A serine tucked between an aspartate and a leucine marks this site on an acyl carrier protein. In this family, that serine normally bears the phosphopantetheine arm that holds acyl chains.

The target sequence is MTQGPEQTITDTIRELITRRGDTPPEITHESKIGPDLDLDSLELAELSAALEDELGSDPYSQGIIPATVGELVAFYA

The binder is an antibody Fv, which starts as VH: EVQLQQSGAELVKPGASVKLSCTSSGFINDNNNMQWVKQRPEEGLEWIGRIGPLSLKTKYDPKFQGKATITVDTSSNTAYLQLNSLTSEDTALYYCTRHQFIGGTLFNYWGQGTLVTVSA VL: DIQMTQSPASLSASVGETVTITCRASGNIGSHLSWFQQKQGKSPQLLVYSTSKLADGVPSRFSGSGSGTQYSLKINSLQPEDFGTYYCQHHYRYPWTFGGGTKLEIK

Co-folded model of the target and the binder:
Amino acid sequence: MTQGPEQTITDTIRELITRRGDTPPEITHESKIGPDLDLDSLELAELSAALEDELGSDPYSQGIIPATVGELVAFYA
Amino acid sequence: EVQLQQSGAELVKPGASVKLSCTSSGFINDNNNMQWVKQRPEEGLEWIGRIGPLSLKTKYDPKFQGKATITVDTSSNTAYLQLNSLTSEDTALYYCTRHQFIGGTLFNYWGQGTLVTVSA
Amino acid sequence: DIQMTQSPASLSASVGETVTITCRASGNIGSHLSWFQQKQGKSPQLLVYSTSKLADGVPSRFSGSGSGTQYSLKINSLQPEDFGTYYCQHHYRYPWTFGGGTKLEIK
């Protein structure tokens, strides 16, 4: 047990960005998932699956669409 | 509901350029990549590239570097595919496509396709 | 770049049969694979994403499986409307290449 929800979220986002050939930017709670991170709906579906697997639930499955990383982290608070 | 309406068929000469359009309507409040796909019967589906309409970042298959240029006009929700230095190998049906992830479900939308015919 | 090899290239089967179409990736794609169906004269339609998740409205007779470099689409109890061409596509990293397609003909 070495990783909290915020770390899981940011690590998963960094992996998605790195895998597509980009350098991950600094990820903060103010980071906008679309404009700042360039995550599209297919990548969000993959994030949703990863978060459900690692954390047991995710906002996307409940119809919640976080605009920022902070909103996504707050779902797990 | 997202709908993708593509521009009409093009008949062009070798060496020319053409610019195809794809207009989105409906719910588009997230950064959904607009992707372009080429289809010739012999080659099936070929991924050309994509643009993030909010980030404006592009990615291309190396086979289309220099051949294709993808742009977007966010004020009209329209993405464009420009094809340069046309040859007979560019004769194909060109699709735009994008995803939308809502309520834990992935939706996928395709335009109707634009036929480009390159003939002497 | 990751290449997708799809097999068979064509397949004939009877209504009611079960068929399996495979895709092999030239490198590990981490289960980031989608399946599309394209009927003659129509745009492709998503069937499966993330290896095994059915897109909205897709009948449960379709199922996807696989991991690493080997992936399959299974169609149980074929129906006449299943006739067409099937494509896999990975979205692990750019470019998001497609497989060569499998033409499914009903006999």

Plausible as they may be, the structures and binding effects described here are all computed, and none has been measured. Numbering runs sequentially along each chain, with no antibody scheme. Antibody residues are always marked heavy or light, and unmarked residues belong to the target.

The serine is Ser41, at the start of a helix, with the acidic Asp38 and Asp40 before it and the hydrophobic Leu42 after. The heavy chain covers this stretch and reaches Tyr60, while the light chain shares Leu42 and meets Arg19, Arg20 and Glu46. The starting design is the first lead.

The first variant changes heavy Leu54, which rests on Pro35, to Asn, and heavy Gly103, which grazes the Tyr60 loop, to Ala. It scores level with the starting design, which stays the lead. The asparagine keeps Pro35 and adds hydrogen bonds to Gly34 and Asp38, but bonds to Ser41 and Asp40 disappear elsewhere, so gains and losses may cancel.

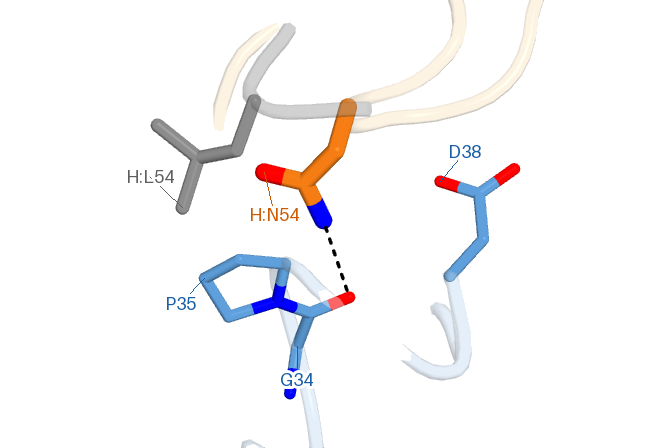
Heavy Leu54 to Asn beside Gly34, Pro35 and Asp38, with the old side chain gray, the new one orange and target residues blue. These views use one predicted model apiece and draw its polar contacts as dashes; the discussion ignores those that don't recur across predictions.

Next come heavy Gly103 to Leu, heavy Gly104 to Ala and heavy Leu106 to Pro. Heavy Gly104 pairs its backbone with that of Tyr60, and heavy Leu106 lies against Ser41 and Leu42. The variant scores far below the current lead and has no reliable pose. Losing two glycines and gaining a proline may distort CDR-H3.

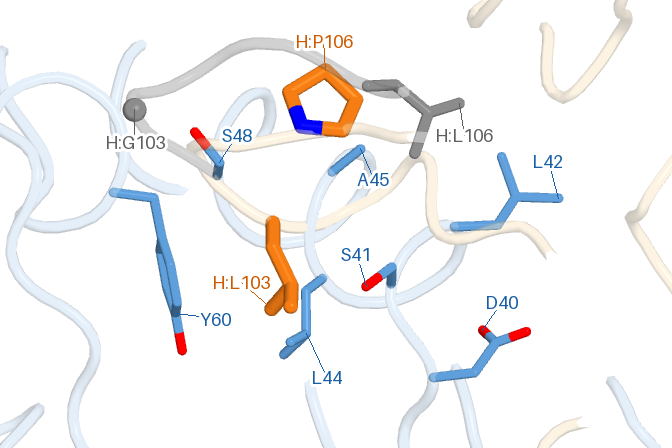
Heavy Gly103 to Leu and heavy Leu106 to Pro, overlaid on the earlier pose near Ser41, Leu42 and Tyr60.

Heavy Asn32 and heavy Asn33 hydrogen-bond to Ser41 and Asp40 respectively, and heavy Gln100 skims Ser41. Changing them to Tyr, Arg and Ser, in that order, puts the score far below the lead's. No convincing complex emerges. Arginine might seem to suit an aspartate, but two bulky replacements probably crowd this close approach.

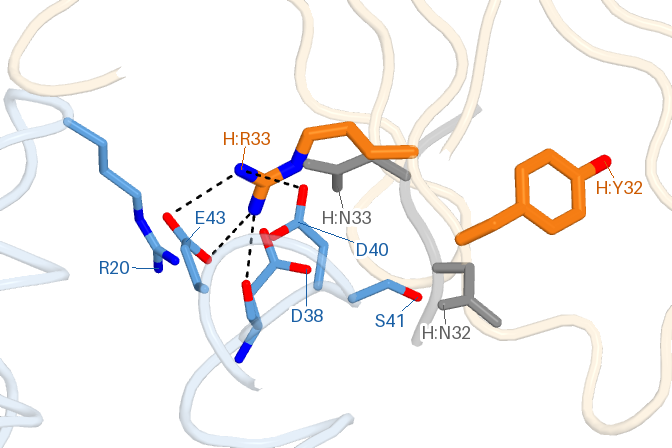
Heavy Asn33 to Arg and heavy Asn32 to Tyr near Asp38, Asp40 and Ser41.

Heavy Arg50 to Ala removes a salt-bridge partner of Asp38. It comes with heavy Gly103 to His and light Lys53 to Trp, the lysine lying just within reach of Ala49. This combination scores far below the lead, and its placement is uncertain. Losing the charge pair is one plausible cause, added bulk another.

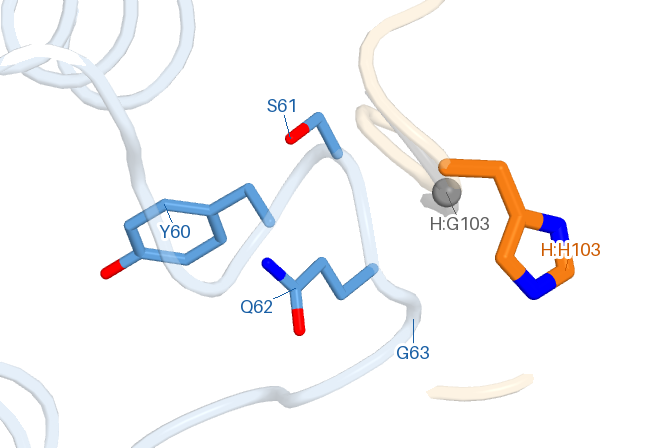
Heavy Gly103 to His beside Tyr60, Ser61 and Gly63.

Another variant combines heavy Asn31 to Lys, light Lys53 to Ala and light Tyr94 to Glu. The asparagine bonds to the Gly34 backbone, and the tyrosine leans on Arg20. The score falls far below the lead's, with no dependable pose to inspect. Glutamate could pair with Arg20, but it gives up a ring and may be repelled by Asp22.

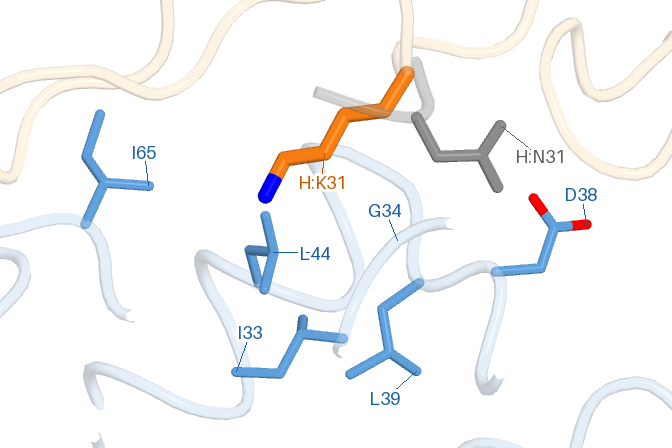
Heavy Asn31 to Lys near Gly34, Asp38 and Leu44.

Heavy His99, which contacts Leu42, then goes to Tyr, alongside heavy Asp30 to Asn at a position with no lasting target contact. The pair scores about even with the lead and is not kept. Tyrosine meets Leu42 as histidine did, suggesting that either ring serves.

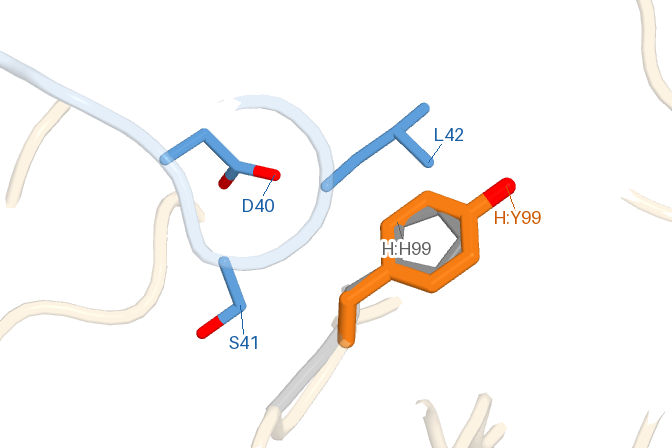
Heavy His99 to Tyr beside Asp40, Ser41 and Leu42.

Heavy Phe101 spreads across Ser41, Leu44, Ala45, Ser48 and Tyr60. It changes to Val, together with heavy Asn31 to Thr at Gly34 and light Arg93 to Tyr at Arg19. The result scores far below the lead and cannot be placed with confidence. Valine is probably too short to span that patch, though the other mutations may contribute.

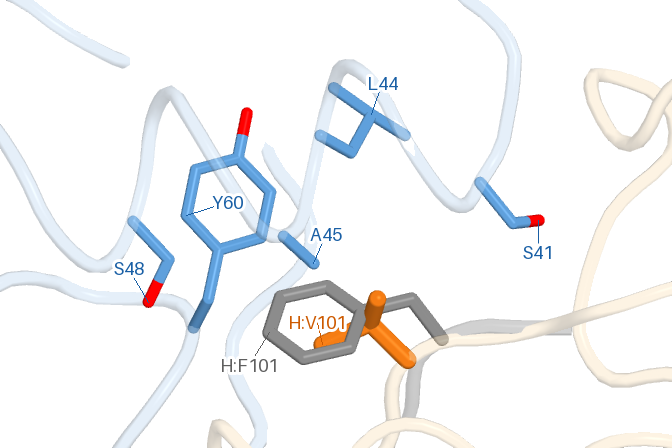
Heavy Phe101 to Val facing Leu44, Ala45, Ser48 and Tyr60.

Heavy His99 to Tyr returns at Leu42, now with light Tyr94 to Trp at Arg20. This variant scores far above the starting design and becomes the current lead, carrying both mutations forward. The tryptophan lies against Arg20, makes a backbone hydrogen bond with it and also bonds to Asp22. Elsewhere, heavy Asn33 gains a backbone bond to Asp40. Since heavy Tyr99 made little difference earlier, the tryptophan is the likelier source: an indole offers a broad face to an arginine and an NH to a carboxylate.

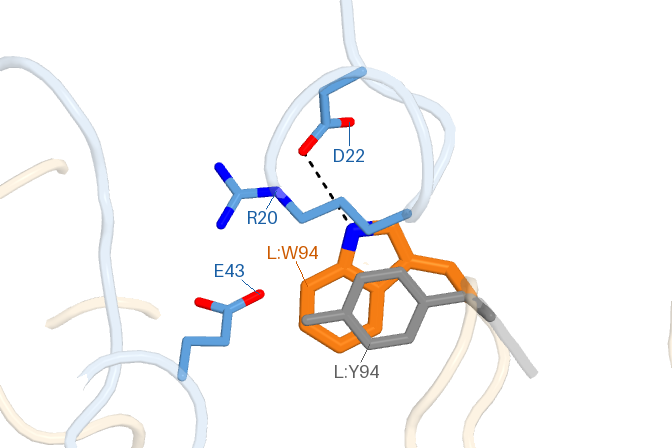
Light Tyr94 to Trp with Arg20, Asp22 and Glu43.

On this background, heavy Leu54 to Asn at Pro35 is joined by heavy Leu56 to Arg, away from the contacts, and light His91 to Asn at Leu42. The variant scores below the current lead. Light Asn91 keeps Leu42 and adds a hydrogen bond to Glu46, but heavy Asn32 loses a bond to Ser41 and heavy Asn33 its backbone bond to Asp40. That shift in CDR-H1 may outweigh the gain.

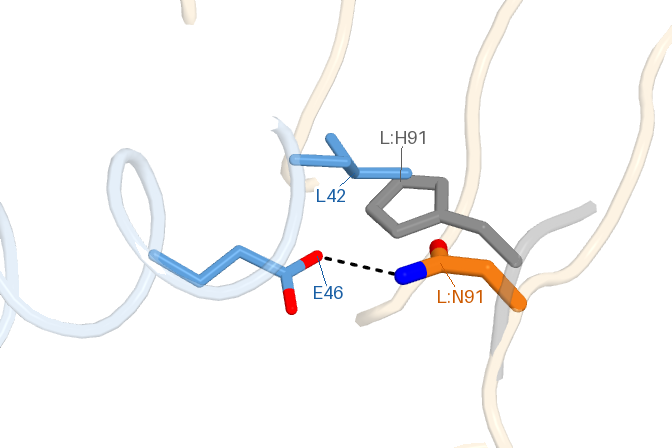
Light His91 to Asn beside Leu42 and Glu46.

Light His32 hydrogen-bonds to both Arg19 and Glu46, while heavy Gly52 only brushes Asp38. Light His32 to Trp with heavy Gly52 to Leu scores below the lead. The tryptophan touches Leu16, Arg19 and Glu46 but makes neither hydrogen bond. The leucine presses on Asp38, whose salt bridge passes from heavy Arg50 to heavy Lys57. Extra bulk seems a poor exchange for the original polar contacts.

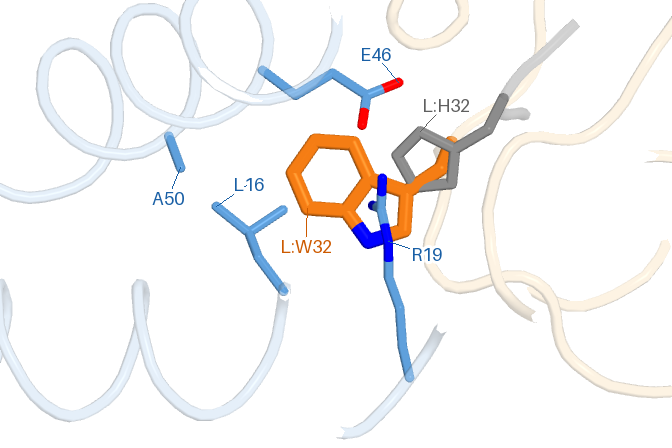
Light His32 to Trp among Leu16, Arg19 and Glu46.

Heavy Ser55, which hydrogen-bonds to Asp38, next becomes Phe, with heavy Tyr99 to Gln at Leu42 and heavy Ile28 to Val outside the interface. The score lands far below the lead's, and the pose is unresolved. Phenylalanine cannot replace the hydroxyl's bond, and glutamine is probably a poorer cover for leucine.

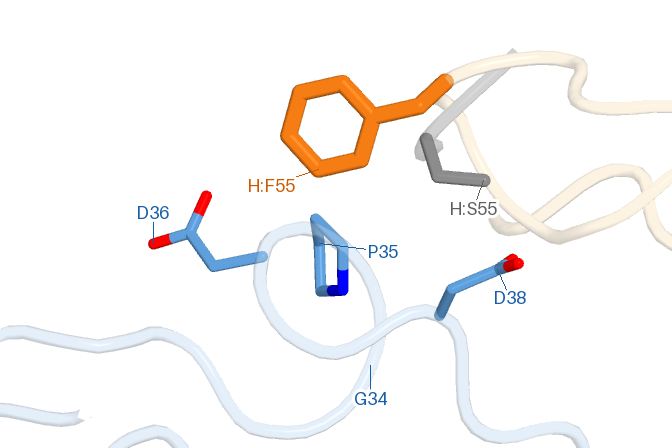
Heavy Ser55 to Phe near Pro35, Asp36 and Asp38.

Heavy Asn31 to Ser and heavy Gly52 to Tyr alter positions near Gly34 and Asp38, while light Tyr92 to Phe alters a ring lying on Arg19. Together they score far below the lead. The phenylalanine preserves the Arg19 contacts, and the serine moves to Asp40 and Ser41. Heavy Tyr52 meets Gly34 and Asp38, and, as with leucine there, heavy Arg50 loses its salt bridge and the backbone bond to Asp40 goes. This position seems to have little spare room.

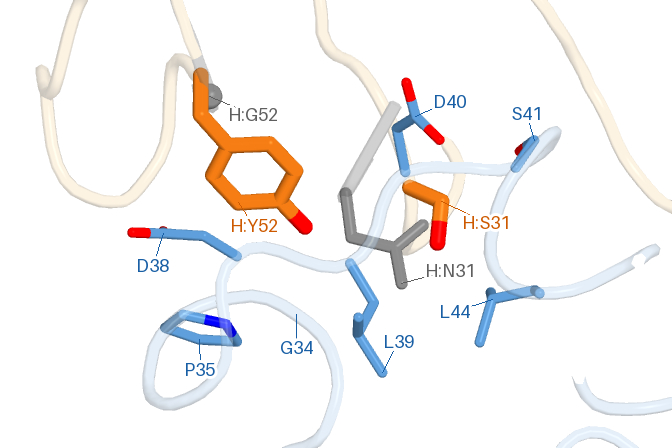
Heavy Asn31 to Ser and heavy Gly52 to Tyr around Gly34, Asp38, Asp40 and Ser41.

The next mutations are heavy Asn33 to Ala, heavy Leu106 to Val and light Arg93 to Lys. In the lead, these residues respectively bond to Asp40, touch Ser41, Leu42 and Ala45, and rest on Arg20. The variant scores above the current lead and replaces it, with all three retained. Alanine keeps just the backbone bond to Asp40, valine keeps just Leu42, and lysine stays on Arg20, while light Trp96 loses Leu42. The thinner contacts do not explain the gain, and no single mutation can be credited.

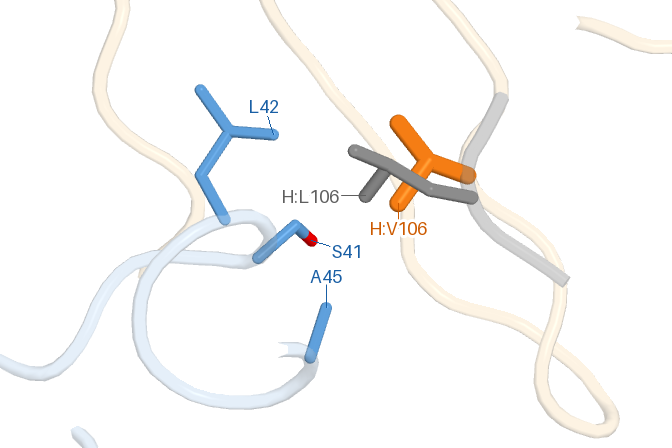
Heavy Leu106 to Val beside Ser41, Leu42 and Ala45.

Heavy Arg50 to Tyr and heavy Ser55 to Asn then change two partners of Asp38, and light Tyr92 to Thr changes one of Arg19. This scores far below the current lead. The asparagine still bonds to Asp38, but the tyrosine trades the salt bridge for a hydrogen bond to Asp40, and the threonine hardly reaches Arg19. Losing both a charge pair and an aromatic contact is probably costly.

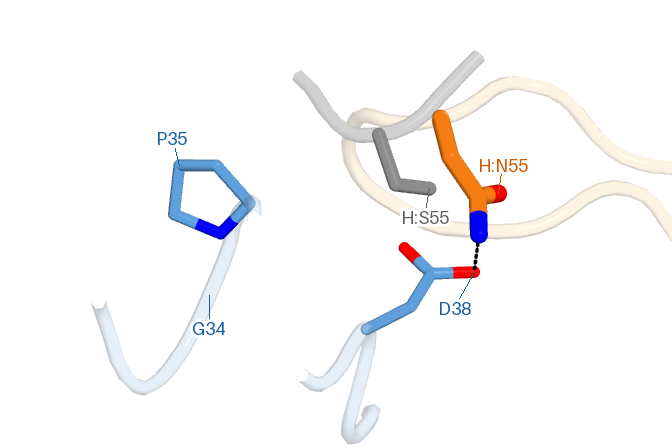
Heavy Ser55 to Asn beside Gly34, Pro35 and Asp38.

Heavy Asn31, now bonded to both Gly34 and Asp38, goes to Lys, while heavy Gly104, the backbone partner of Tyr60, goes to Ser. The pair comes in far below the lead. The lysine finds no steady partner, and the serine bonds to Ser61 instead of Tyr60. A positive charge apparently cannot substitute for a short, well-placed amide.

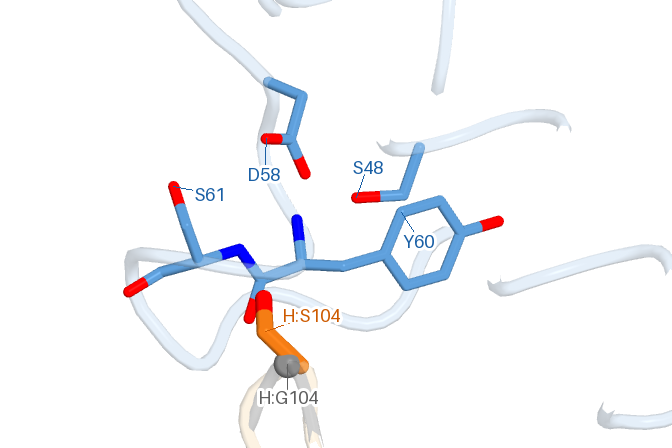
Heavy Gly104 to Ser near Tyr60 and Ser61.

Heavy Ser55 to Asp, at Pro35 and Asp38, is paired with heavy Gly104 to Leu, at Tyr60. The variant scores far below the lead. The aspartate puts like charge beside Asp38 in place of a hydrogen bond, which is likely repulsive. The leucine touches Tyr60 and Ser61 but lacks the backbone bond, which may need glycine's flexibility.

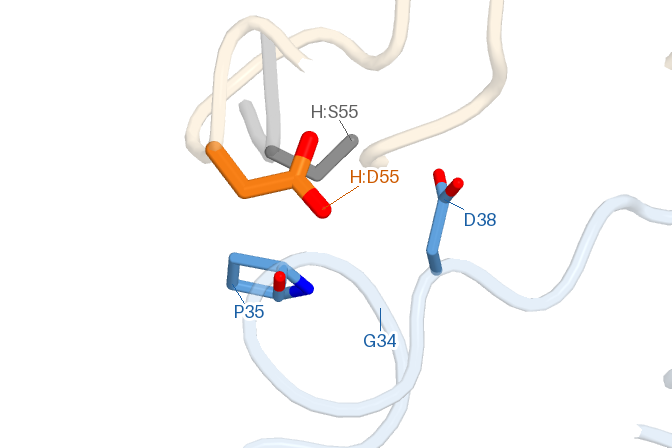
Heavy Ser55 to Asp beside Pro35 and Asp38.

Heavy Gly52 to Asp, heavy Gly103 to Pro and light Lys53 to Arg all alter glancing contacts, with Asp38, the Tyr60 loop and Ala49 respectively. The score ends up far below the lead's. Proline gains contact with Tyr60, Gly63 and Ile65, and arginine with Ala49. However, the aspartate sits close to Asp38 and heavy Ser55 pulls away, again suggesting charge repulsion.

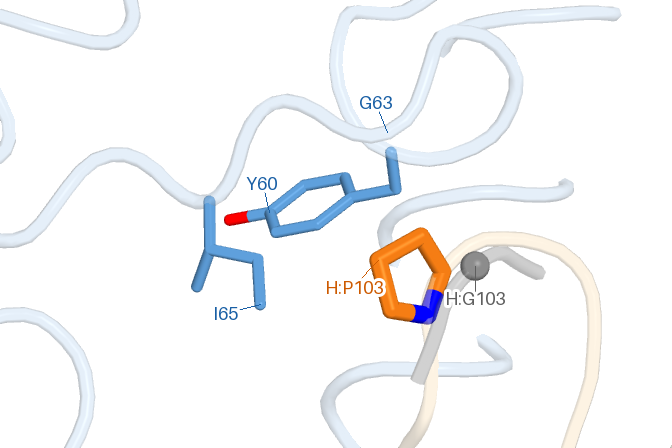
Heavy Gly103 to Pro against Tyr60, Gly63 and Ile65.

Heavy Ser55 to Glu and heavy Tyr99 to Glu replace partners of Asp38 and Leu42, accompanied by heavy Phe101 to Leu on the patch by Tyr60. This variant scores below the lead. Heavy Glu55 has no stable contact, and heavy Glu99 leaves Leu42. Leucine holds most of the phenylalanine's contacts, missing only Ser48, so the acids look the likelier problem.

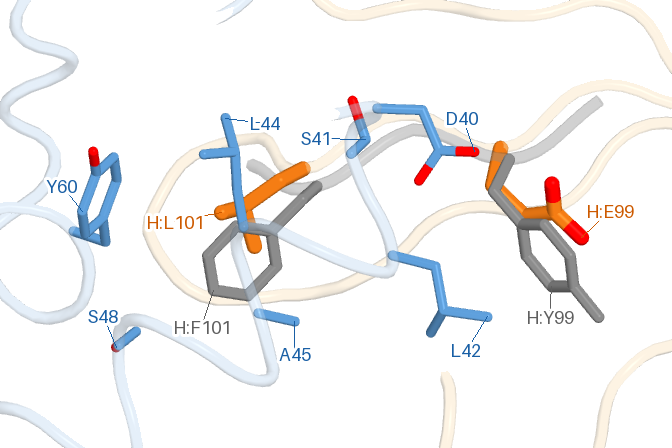
Heavy Phe101 to Leu and heavy Tyr99 to Glu near Ser41, Leu42, Leu44 and Tyr60.

The best design overall carries heavy Ala33, heavy Tyr99, heavy Val106, light Lys93 and light Trp94. It scores far above the start, with a moderately confident predicted interface.

Its sequence is VH: EVQLQQSGAELVKPGASVKLSCTSSGFINDNNAMQWVKQRPEEGLEWIGRIGPLSLKTKYDPKFQGKATITVDTSSNTAYLQLNSLTSEDTALYYCTRYQFIGGTVFNYWGQGTLVTVSA VL: DIQMTQSPASLSASVGETVTITCRASGNIGSHLSWFQQKQGKSPQLLVYSTSKLADGVPSRFSGSGSGTQYSLKINSLQPEDFGTYYCQHHYKWPWTFGGGTKLEIK

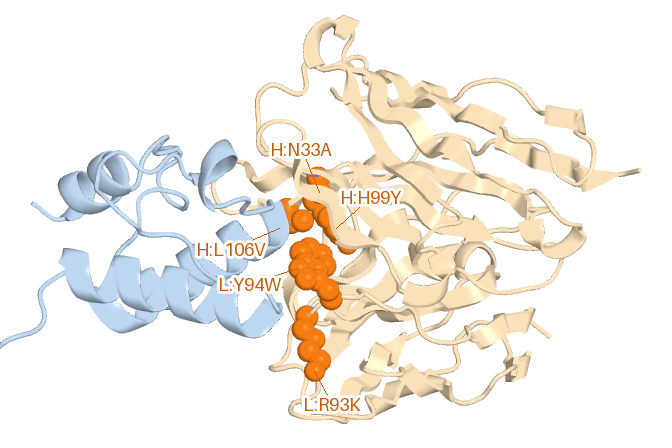
The final complex, with the target pale blue, the antibody pale orange and side chains changed from the start as orange spheres.

Most mutations came in groups, so single-position preferences remain inferences. The predictions favor aromatic faces against the target's arginines, especially light Trp94 at Arg20 and Asp22, with light Tyr92 at Arg19. They favor a large hydrophobic side chain at heavy 101, and rings at heavy 99 and light 91 around Leu42, joined by heavy Val106. Polar partners suit the rest: heavy Arg50 and heavy Ser55 for Asp38, heavy Asn31 and heavy Asn32 for Gly34 and Ser41, and light His32 for Arg19 and Glu46.

The modelled interface also favors keeping backbone bonds from heavy Gly104 to Tyr60 and from heavy 33 to Asp40; the latter is lost in every lower-scoring variant with a readable pose. The things to avoid, by these predictions, are acids near Asp38, side chains at heavy 52 and heavy 104, and bulk that adds contact at the expense of existing hydrogen bonds.